Student: The target is a PRC-barrel domain-containing protein from Devosia.

Target sequence: MRKILVVAFVFCFWNGVVSAQEYDAPAIILTDANASIAVLGLTVEQTVGKEVFDADGVVLGTVMRVIGDDQDTPTGLVLSTGRGTTIVELADTELINNRIVLSTPAD

Starting nanobody: EVQLVESGGGLVQPGGSLTLSCAASGFTVSTTEMAWYRQAPGKKRELVAFITDDGSTLYMDSVKGRFTISRDNAKNSVYLQMNSLRAEDTAVYYCAAINLKESGQSWGQGTLVTVSS

Computed backbone of the complex, before any changes:
Amino acid sequence: MRKILVVAFVFCFWNGVVSAQEYDAPAIILTDANASIAVLGLTVEQTVGKEVFDADGVVLGTVMRVIGDDQDTPTGLVLSTGRGTTIVELADTELINNRIVLSTPAD
Amino acid sequence: EVQLVESGGGLVQPGGSLTLSCAASGFTVSTTEMAWYRQAPGKKRELVAFITDDGSTLYMDSVKGRFTISRDNAKNSVYLQMNSLRAEDTAVYYCAAINLKESGQSWGQGTLVTVSS
Repeated sequence: MRKILVVAFVFCFWNGVVSAQEYDAPAIILTDANASIAVLGLTVEQTVGKEVFDADGVVLGTVMRVIGDDQDTPTGLVLSTGRGTTIVELADTELINNRIVLSTPAD
Repeated sequence: EVQLVESGGGLVQPGGSLTLSCAASGFTVSTTEMAWYRQAPGKKRELVAFITDDGSTLYMDSVKGRFTISRDNAKNSVYLQMNSLRAEDTAVYYCAAINLKESGQSWGQGTLVTVSS
């Protein structure tokens, strides 16, 4: 079996190259209702159904499911929006006054 | 008691199409969130698509626009229509019933899809 070379994307400088960023990690739906989502301080059950807001206070959508690398490693939220579904990364979120808020992502 | 049986896998050429079926028994598909996963050799099982009880769907970016999840409540079945198949779609495909209240998933035994020229 060939080893998959994980090339770390160090975006130090992109001269004239445009690349699309996408959610390319393997994912599963977390099904343990009591599993803890450390970045939010909530369980999976408490997270499903909450609204997610952007940094300007506008509702982006409602959490449908939590996804992750495995049942113990949550990585993302699946949102139901007015236009369909989307995924936001948990690393870009925080809990502020019992609201899930999408912060400005770090580069 | 709870049983999921996938079928419809096979060998197909790149650019081809295939429809996977998942027959469920022991529970009602219409009130259960259902998903398709796949596992390629040497890789982790990964979500492909899911559908909620109210009909909302999600597709992972690798299959969006090519695959369609659907269900037929009268037949208690879930389907995955796969179009424009690529070699990287080669995997065992699994149907799953998502049960948040019992902290688990019920799985089928899988059906193999091989995309090869």

Tutor: All structures and binding outcomes here are computed, not measured.

Student: Numbering each chain sequentially, the first step is p.Ala35Leu/p.Thr57Gln/p.Gly104Tyr. In the binder, Ala35 (CDR1) grazes target Ile29, Thr57 (CDR2) makes a backbone hydrogen bond to target Thr85, and Gly104 (CDR3) grazes target Thr31. What happens?

Tutor: It ranks lower than the start, which stays. No reliable pose emerges, so crowding by the larger side chains is only a guess.

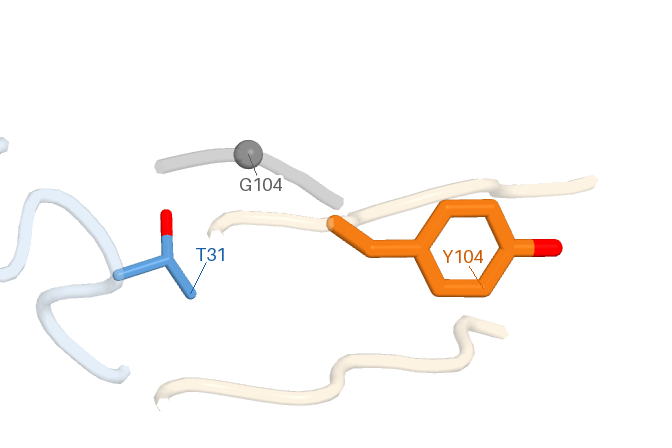
Binder p.Gly104Tyr near target Thr31, with the old side chain gray, the new one orange and the target blue. In every panel, a dashed line is a polar contact in that particular model; some don't hold up in repeat predictions, and the text doesn't count them.

Student: And p.Thr52Trp/p.Leu58Tyr/p.Ser103Lys? In CDR2, Thr52 rests against target Met64, and Leu58 against target Val78 and Ile87. CDR3's Ser103 skims target Thr31, Asp32 and Ala33.

Tutor: Predicted binding is greatly reduced. Without a dependable pose, contacts cannot explain why.

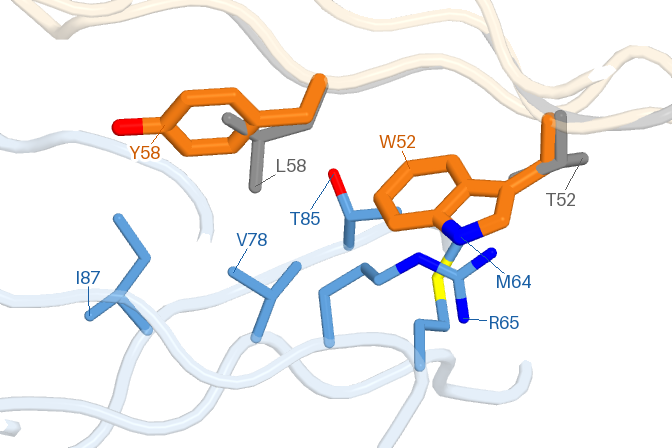
Binder p.Leu58Tyr/p.Thr52Trp overlaid on the earlier pose, with target Met64, Val78 and Ile87.

Student: What about p.Thr52Leu/p.Leu58Phe/p.Leu100Trp? It changes the same CDR2 pair, plus CDR3's Leu100, which lies against target Thr31 and Ala33.

Tutor: It ranks far higher and becomes the best design so far. Binder Leu52 keeps target Met64, and Phe58 covers target Val78, Thr85 and Ile87, although binder Thr57 loses its hydrogen bond. Trp100 adds target Glu45 and Arg65, plus a backbone hydrogen bond with Ala33. Broader nonpolar packing probably helps, but no single replacement can take the credit.

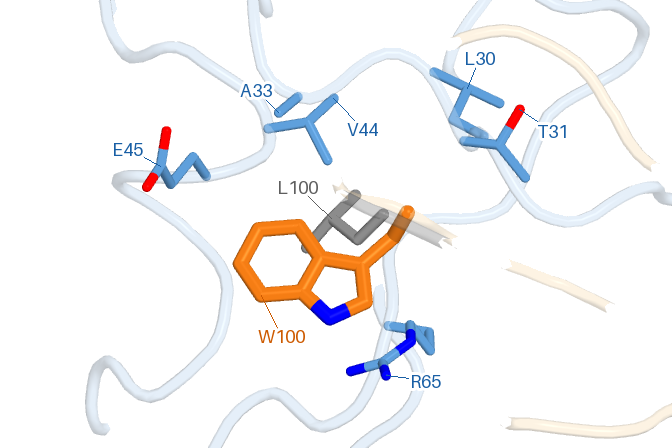
Binder p.Leu100Trp with target Thr31, Ala33, Glu45 and Arg65.

Student: From there, p.Ser56Asp/p.Trp100Ile/p.Ser103Gly replaces that tryptophan and two lightly engaged serines: CDR2's Ser56 by target Met64, and Ser103 by target Thr31 and Asp32.

Tutor: This scores far below the best design so far. Binder Ile100 holds target Ala33 and Arg65 but loses Thr31, Glu45 and the backbone bond. Its branching near the backbone may fit poorly. The other two new residues make only glancing contact.

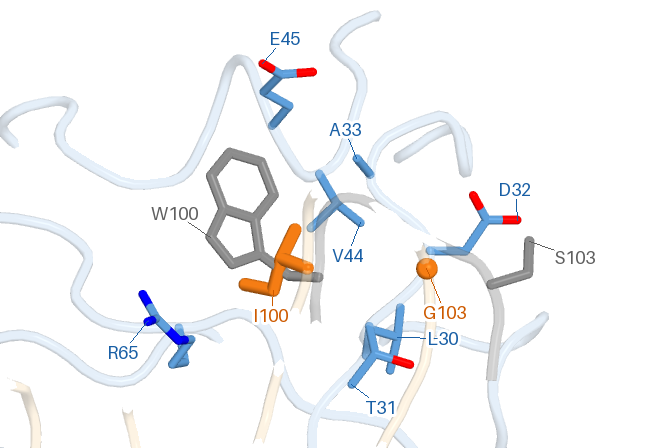
Binder p.Trp100Ile/p.Ser103Gly with target Thr31, Asp32, Ala33 and Arg65.

Student: How does p.Phe50Tyr/p.Thr57Glu/p.Trp100Leu fare? CDR2's Phe50 sits against target Ile29, Met64, Arg65 and Val78, while binder Thr57 now just brushes target Met64 and Thr85.

Tutor: It is far inferior by the score, with no trustworthy pose. Tyrosine's hydroxyl may be unwelcome in that largely nonpolar patch, though its effect is not isolated.

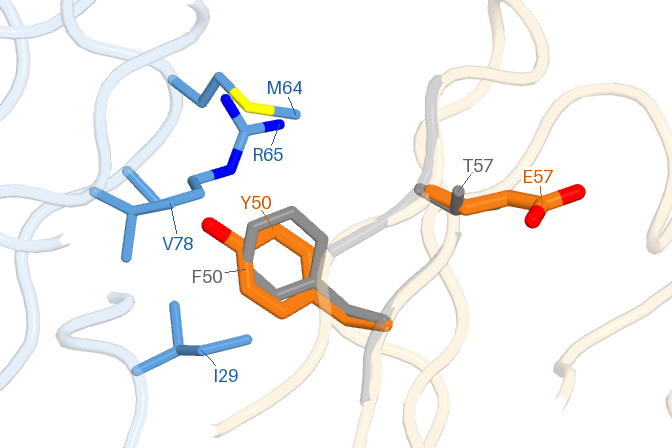
Binder p.Phe50Tyr/p.Thr57Glu overlaid on the earlier pose, with target Ile29, Met64, Arg65 and Val78.

Student: Next is p.Glu33Asp/p.Trp100Phe/p.Glu102Tyr. CDR1's Glu33 forms a salt bridge with target Arg65, and CDR3's Glu102 has no steady partner.

Tutor: Predicted binding is essentially unchanged, so nothing is carried forward. Binder Asp33 keeps the bridge, Tyr102 stays unengaged, and Phe100 meets target Thr31, Val44, Val48 and Arg65. Conserving the charge and an aromatic ring seems sufficient here.

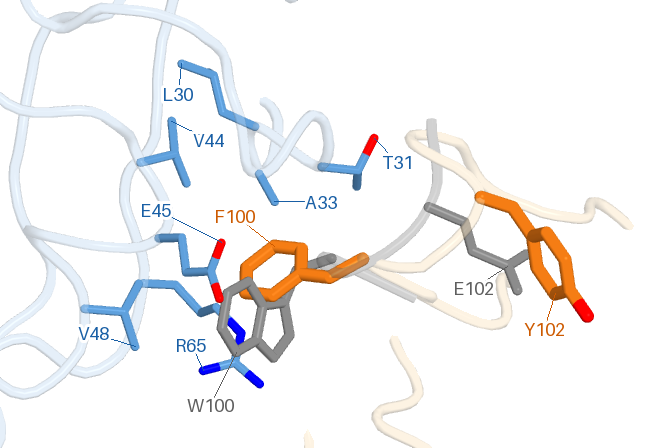
Binder p.Trp100Phe/p.Glu102Tyr with target Thr31, Val44, Val48 and Arg65.

Student: And p.Trp100Lys/p.Gly104Lys/p.Gln105Glu? Here binder Gly104 hydrogen-bonds through its backbone to target Thr31. CDR3's Gln105 leans on that threonine and bonds to target Ile29's backbone.

Tutor: It is predicted to impair binding severely. Binder Lys100 lands near target Arg65, suggesting that charge repulsion replaces packing. Both hydrogen bonds disappear, and binder Phe50 loses target Val78.

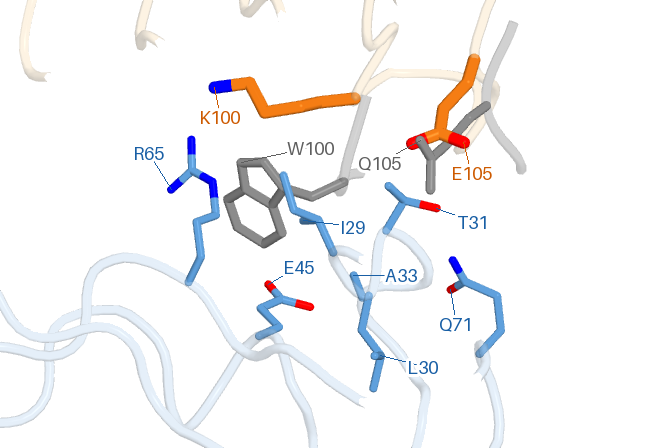
Binder p.Trp100Lys/p.Gln105Glu with target Ile29, Thr31 and Arg65.

Student: What of p.Phe50Val/p.Leu52Asn/p.Ser56Lys? All three old residues touch target Met64, the serine only faintly.

Tutor: It ranks far lower. Binder Val50 merely grazes target Ile29, and Asn52 and Lys56 hardly engage. Binder Phe58, Ile98 and Trp100 each lose a contact too. Removing nonpolar bulk from CDR2 probably loosens the wider interface.

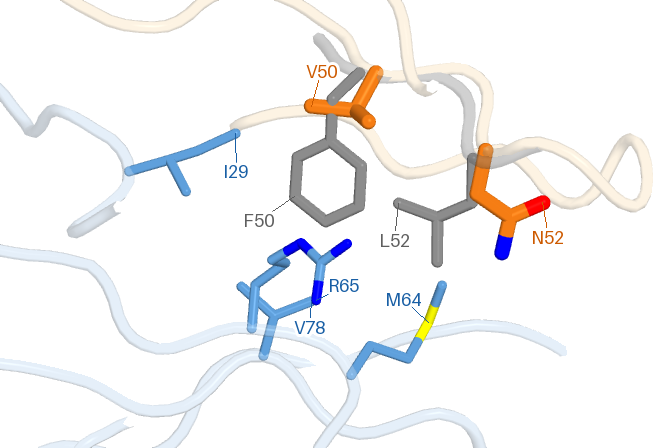
Binder p.Phe50Val/p.Leu52Asn with target Ile29, Met64, Arg65 and Val78.

Student: Then p.Thr57Ile/p.Ser103His/p.Gln105Glu? Binder Thr57 and Ser103 make light contacts, while Gln105 has its bond to target Ile29.

Tutor: Predicted binding is improved, making this the best design so far. Binder His103 presses against target Asp32 and hydrogen-bonds to it. Glu105 trades the old bond for bonds to target Thr31 and Gln71. Binder Trp100 gains target Val48, while Ile57 only skims target Thr85. The new polar pairings plausibly account for the gain.

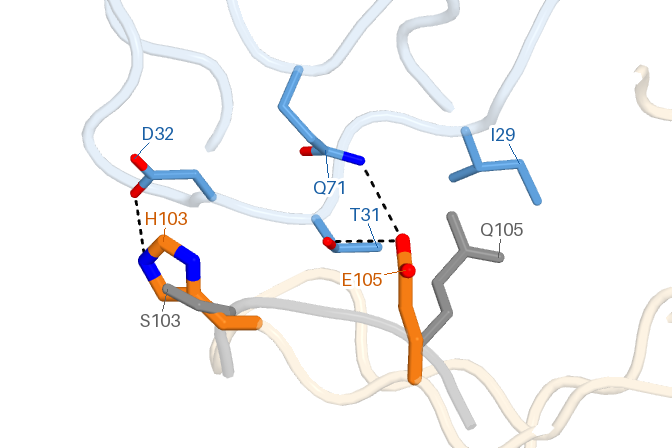
Binder p.Gln105Glu/p.Ser103His with target Ile29, Thr31, Asp32 and Gln71.

Student: On that design, p.Phe50Ser/p.Ile98Leu/p.Gly104Asn removes the well-packed ring. CDR3's Ile98 lightly touches target Ile29 and Thr31, and binder Gly104 grazes the latter.

Tutor: It scores far lower and yields no reliable pose. Losing the ring is a likely cause, though the accompanying replacements may contribute.

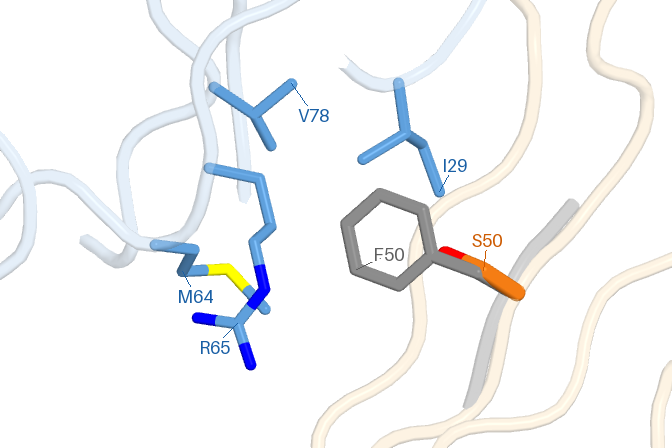
Binder p.Phe50Ser overlaid on the earlier pose, with target Ile29, Met64, Arg65 and Val78.

Student: How about p.Leu52Val/p.Trp100Leu/p.Lys101Gly? Binder Leu52 contacts target Met64, and Trp100 now lies against target Val44, Glu45, Val48 and Arg65. CDR3's Lys101 brushes target Thr31, Ala33 and Glu45.

Tutor: Predicted binding is sharply reduced. Binder Val52 retains its partner, but Leu100 and Gly101 make no steady contact, and framework Met60 loses target Ile87. Glycine may leave the loop too flexible to hold leucine in place.

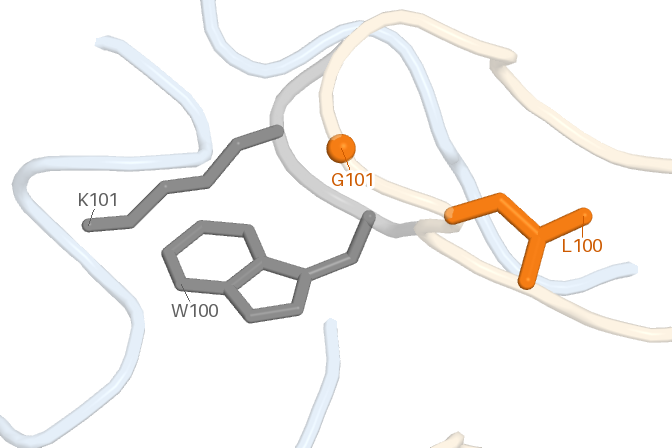
Binder p.Trp100Leu/p.Lys101Gly, with the old binder laid onto the new pose.

Student: And p.Leu52Tyr/p.Phe58Ile/p.His103Arg? The old residues meet, respectively, target Met64, the Val78/Thr85/Ile87 patch, and Asp32.

Tutor: It is far inferior by the score, without a dependable pose. The earlier variant with tryptophan at binder position 52 fares similarly, hinting that large rings do not fit there.

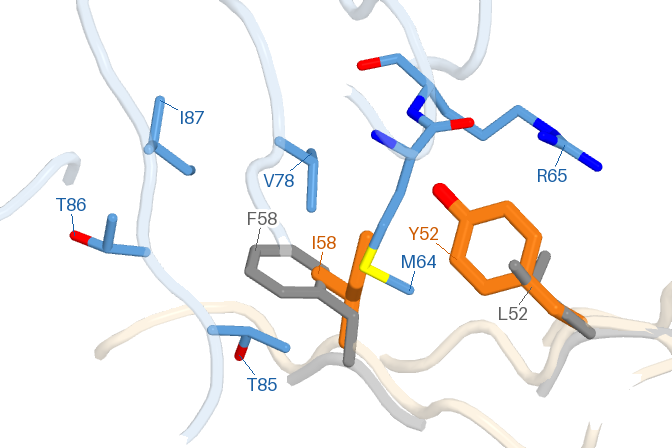
Binder p.Phe58Ile/p.Leu52Tyr overlaid on the earlier pose, with target Met64, Val78, Thr85 and Ile87.

Student: What if those same contacts are changed by p.Leu52Thr/p.Phe58Ile/p.His103Ser?

Tutor: That also ranks far lower. Binder Thr52 only skims target Met64 and Arg65, and Ile58 gains target Met64 but loses Ile87. Binder Ser103 has no steady partner, and Phe50 loses target Met64. Thinner packing over the target's strands is a reasonable explanation.

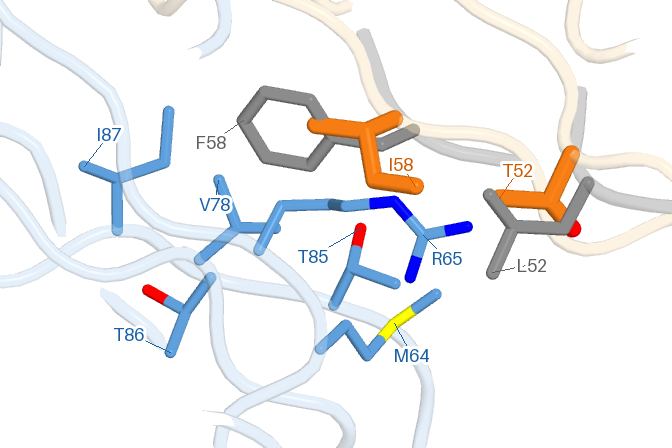
Binder p.Phe58Ile/p.Leu52Thr with target Met64, Arg65, Val78 and Ile87.

Student: Next is p.Trp100Leu/p.His103Ser/p.Gly104Lys. The tryptophan covers the patch around target Val44, the histidine bonds to target Asp32, and the glycine grazes target Thr31.

Tutor: It scores above the best design so far and takes its place. Binder Leu100 nestles against target Thr31, Ala33, Val44 and Val48. Ser103 hydrogen-bonds to target Asp32 and the backbone of Ala33, while Lys104 only brushes target Thr31. The smaller residues at 100 and 103 may seat the loop more snugly. Each replacement also appears in a much lower-ranking variant, so its companions evidently matter.

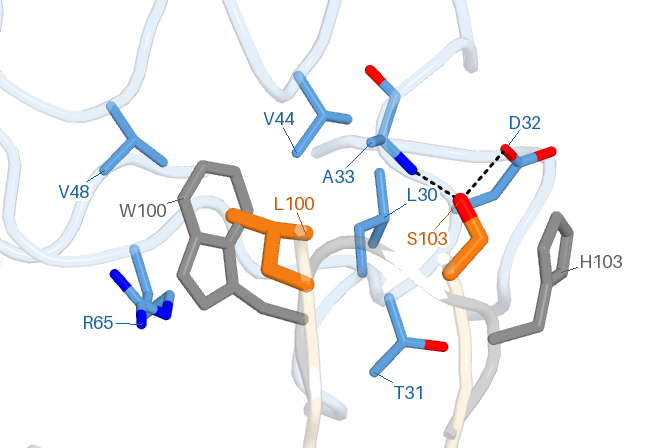
Binder p.Trp100Leu/p.His103Ser with target Thr31, Asp32, Ala33, Val44 and Val48.

Student: From there, what does p.Ala35Pro/p.Ser56Lys/p.Ser103Asp do? It alters light contacts with target Ile29 and Met64, and the serine making those two bonds.

Tutor: It is predicted to impair binding greatly, and no reliable pose results. Binder Asp103 might repel target Asp32, or proline might distort the nanobody's backbone.

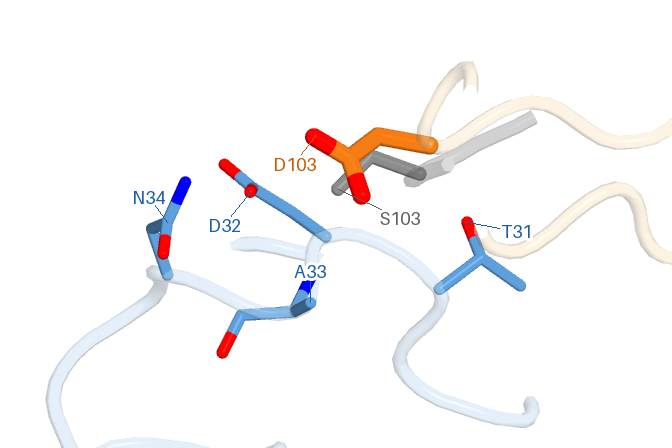
Binder p.Ser103Asp overlaid on the earlier pose, with target Thr31, Asp32, Ala33 and Asn34.

Student: And p.Phe50Val/p.Leu100Gln/p.Ser103Asn? That changes the ring over target Ile29, Met64, Arg65 and Val78, along with the leucine and serine just described.

Tutor: It ranks far lower. Binder Val50 keeps only target Ile29, and Gln100 leaves the target's valines, touching Thr31 and Arg65. Binder Asn103 bonds to target Thr31 instead, and Phe58 shifts from target Ile87 toward Met64 and Arg65. Lost nonpolar packing probably outweighs the new contacts.

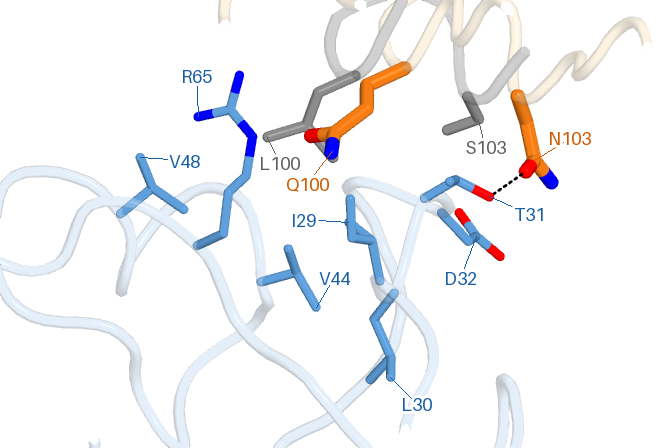
Binder p.Leu100Gln/p.Ser103Asn with target Thr31, Asp32, Val44, Val48 and Arg65.

Student: Which design is best overall?

Tutor: The one produced by p.Trp100Leu/p.His103Ser/p.Gly104Lys. It ranks far above the start, with a confidently predicted interface. Positions 100 and 103 return to their starting residues, leaving the net change p.Thr52Leu/p.Thr57Ile/p.Leu58Phe/p.Gly104Lys/p.Gln105Glu.

Final sequence: EVQLVESGGGLVQPGGSLTLSCAASGFTVSTTEMAWYRQAPGKKRELVAFILDDGSIFYMDSVKGRFTISRDNAKNSVYLQMNSLRAEDTAVYYCAAINLKESKESWGQGTLVTVSS

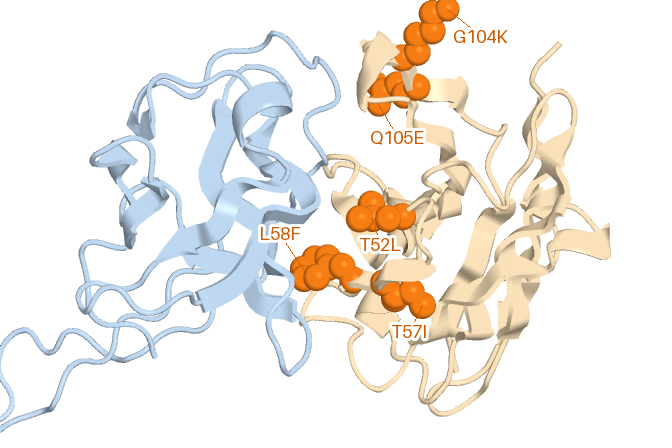
The final complex, with the target pale blue, the binder pale orange and side chains that differ from the start as orange spheres.

Student: So what does this target want from a binder?

Tutor: The predictions favor a nonpolar CDR2 face, with Phe50, Leu52 and Phe58 covering target Ile29, Met64, Val78 and Ile87, beside an acidic binder residue 33 paired with target Arg65. Framework Tyr37, Glu46 and Leu47 hold the target loop from Pro26 to Ile29, though no step varies them.

In CDR3, they favor leucine or an aromatic residue at 100, depending on its neighbors. They also favor hydrogen-bonding side chains: serine or histidine at 103 for target Asp32, and glutamate at 105 for target Thr31.

They disfavor variants that shrink binder Phe50, put large rings at 52, place lysine or glutamine at 100, or bring aspartate to 103. Since every step combines replacements, each of these preferences remains an inference.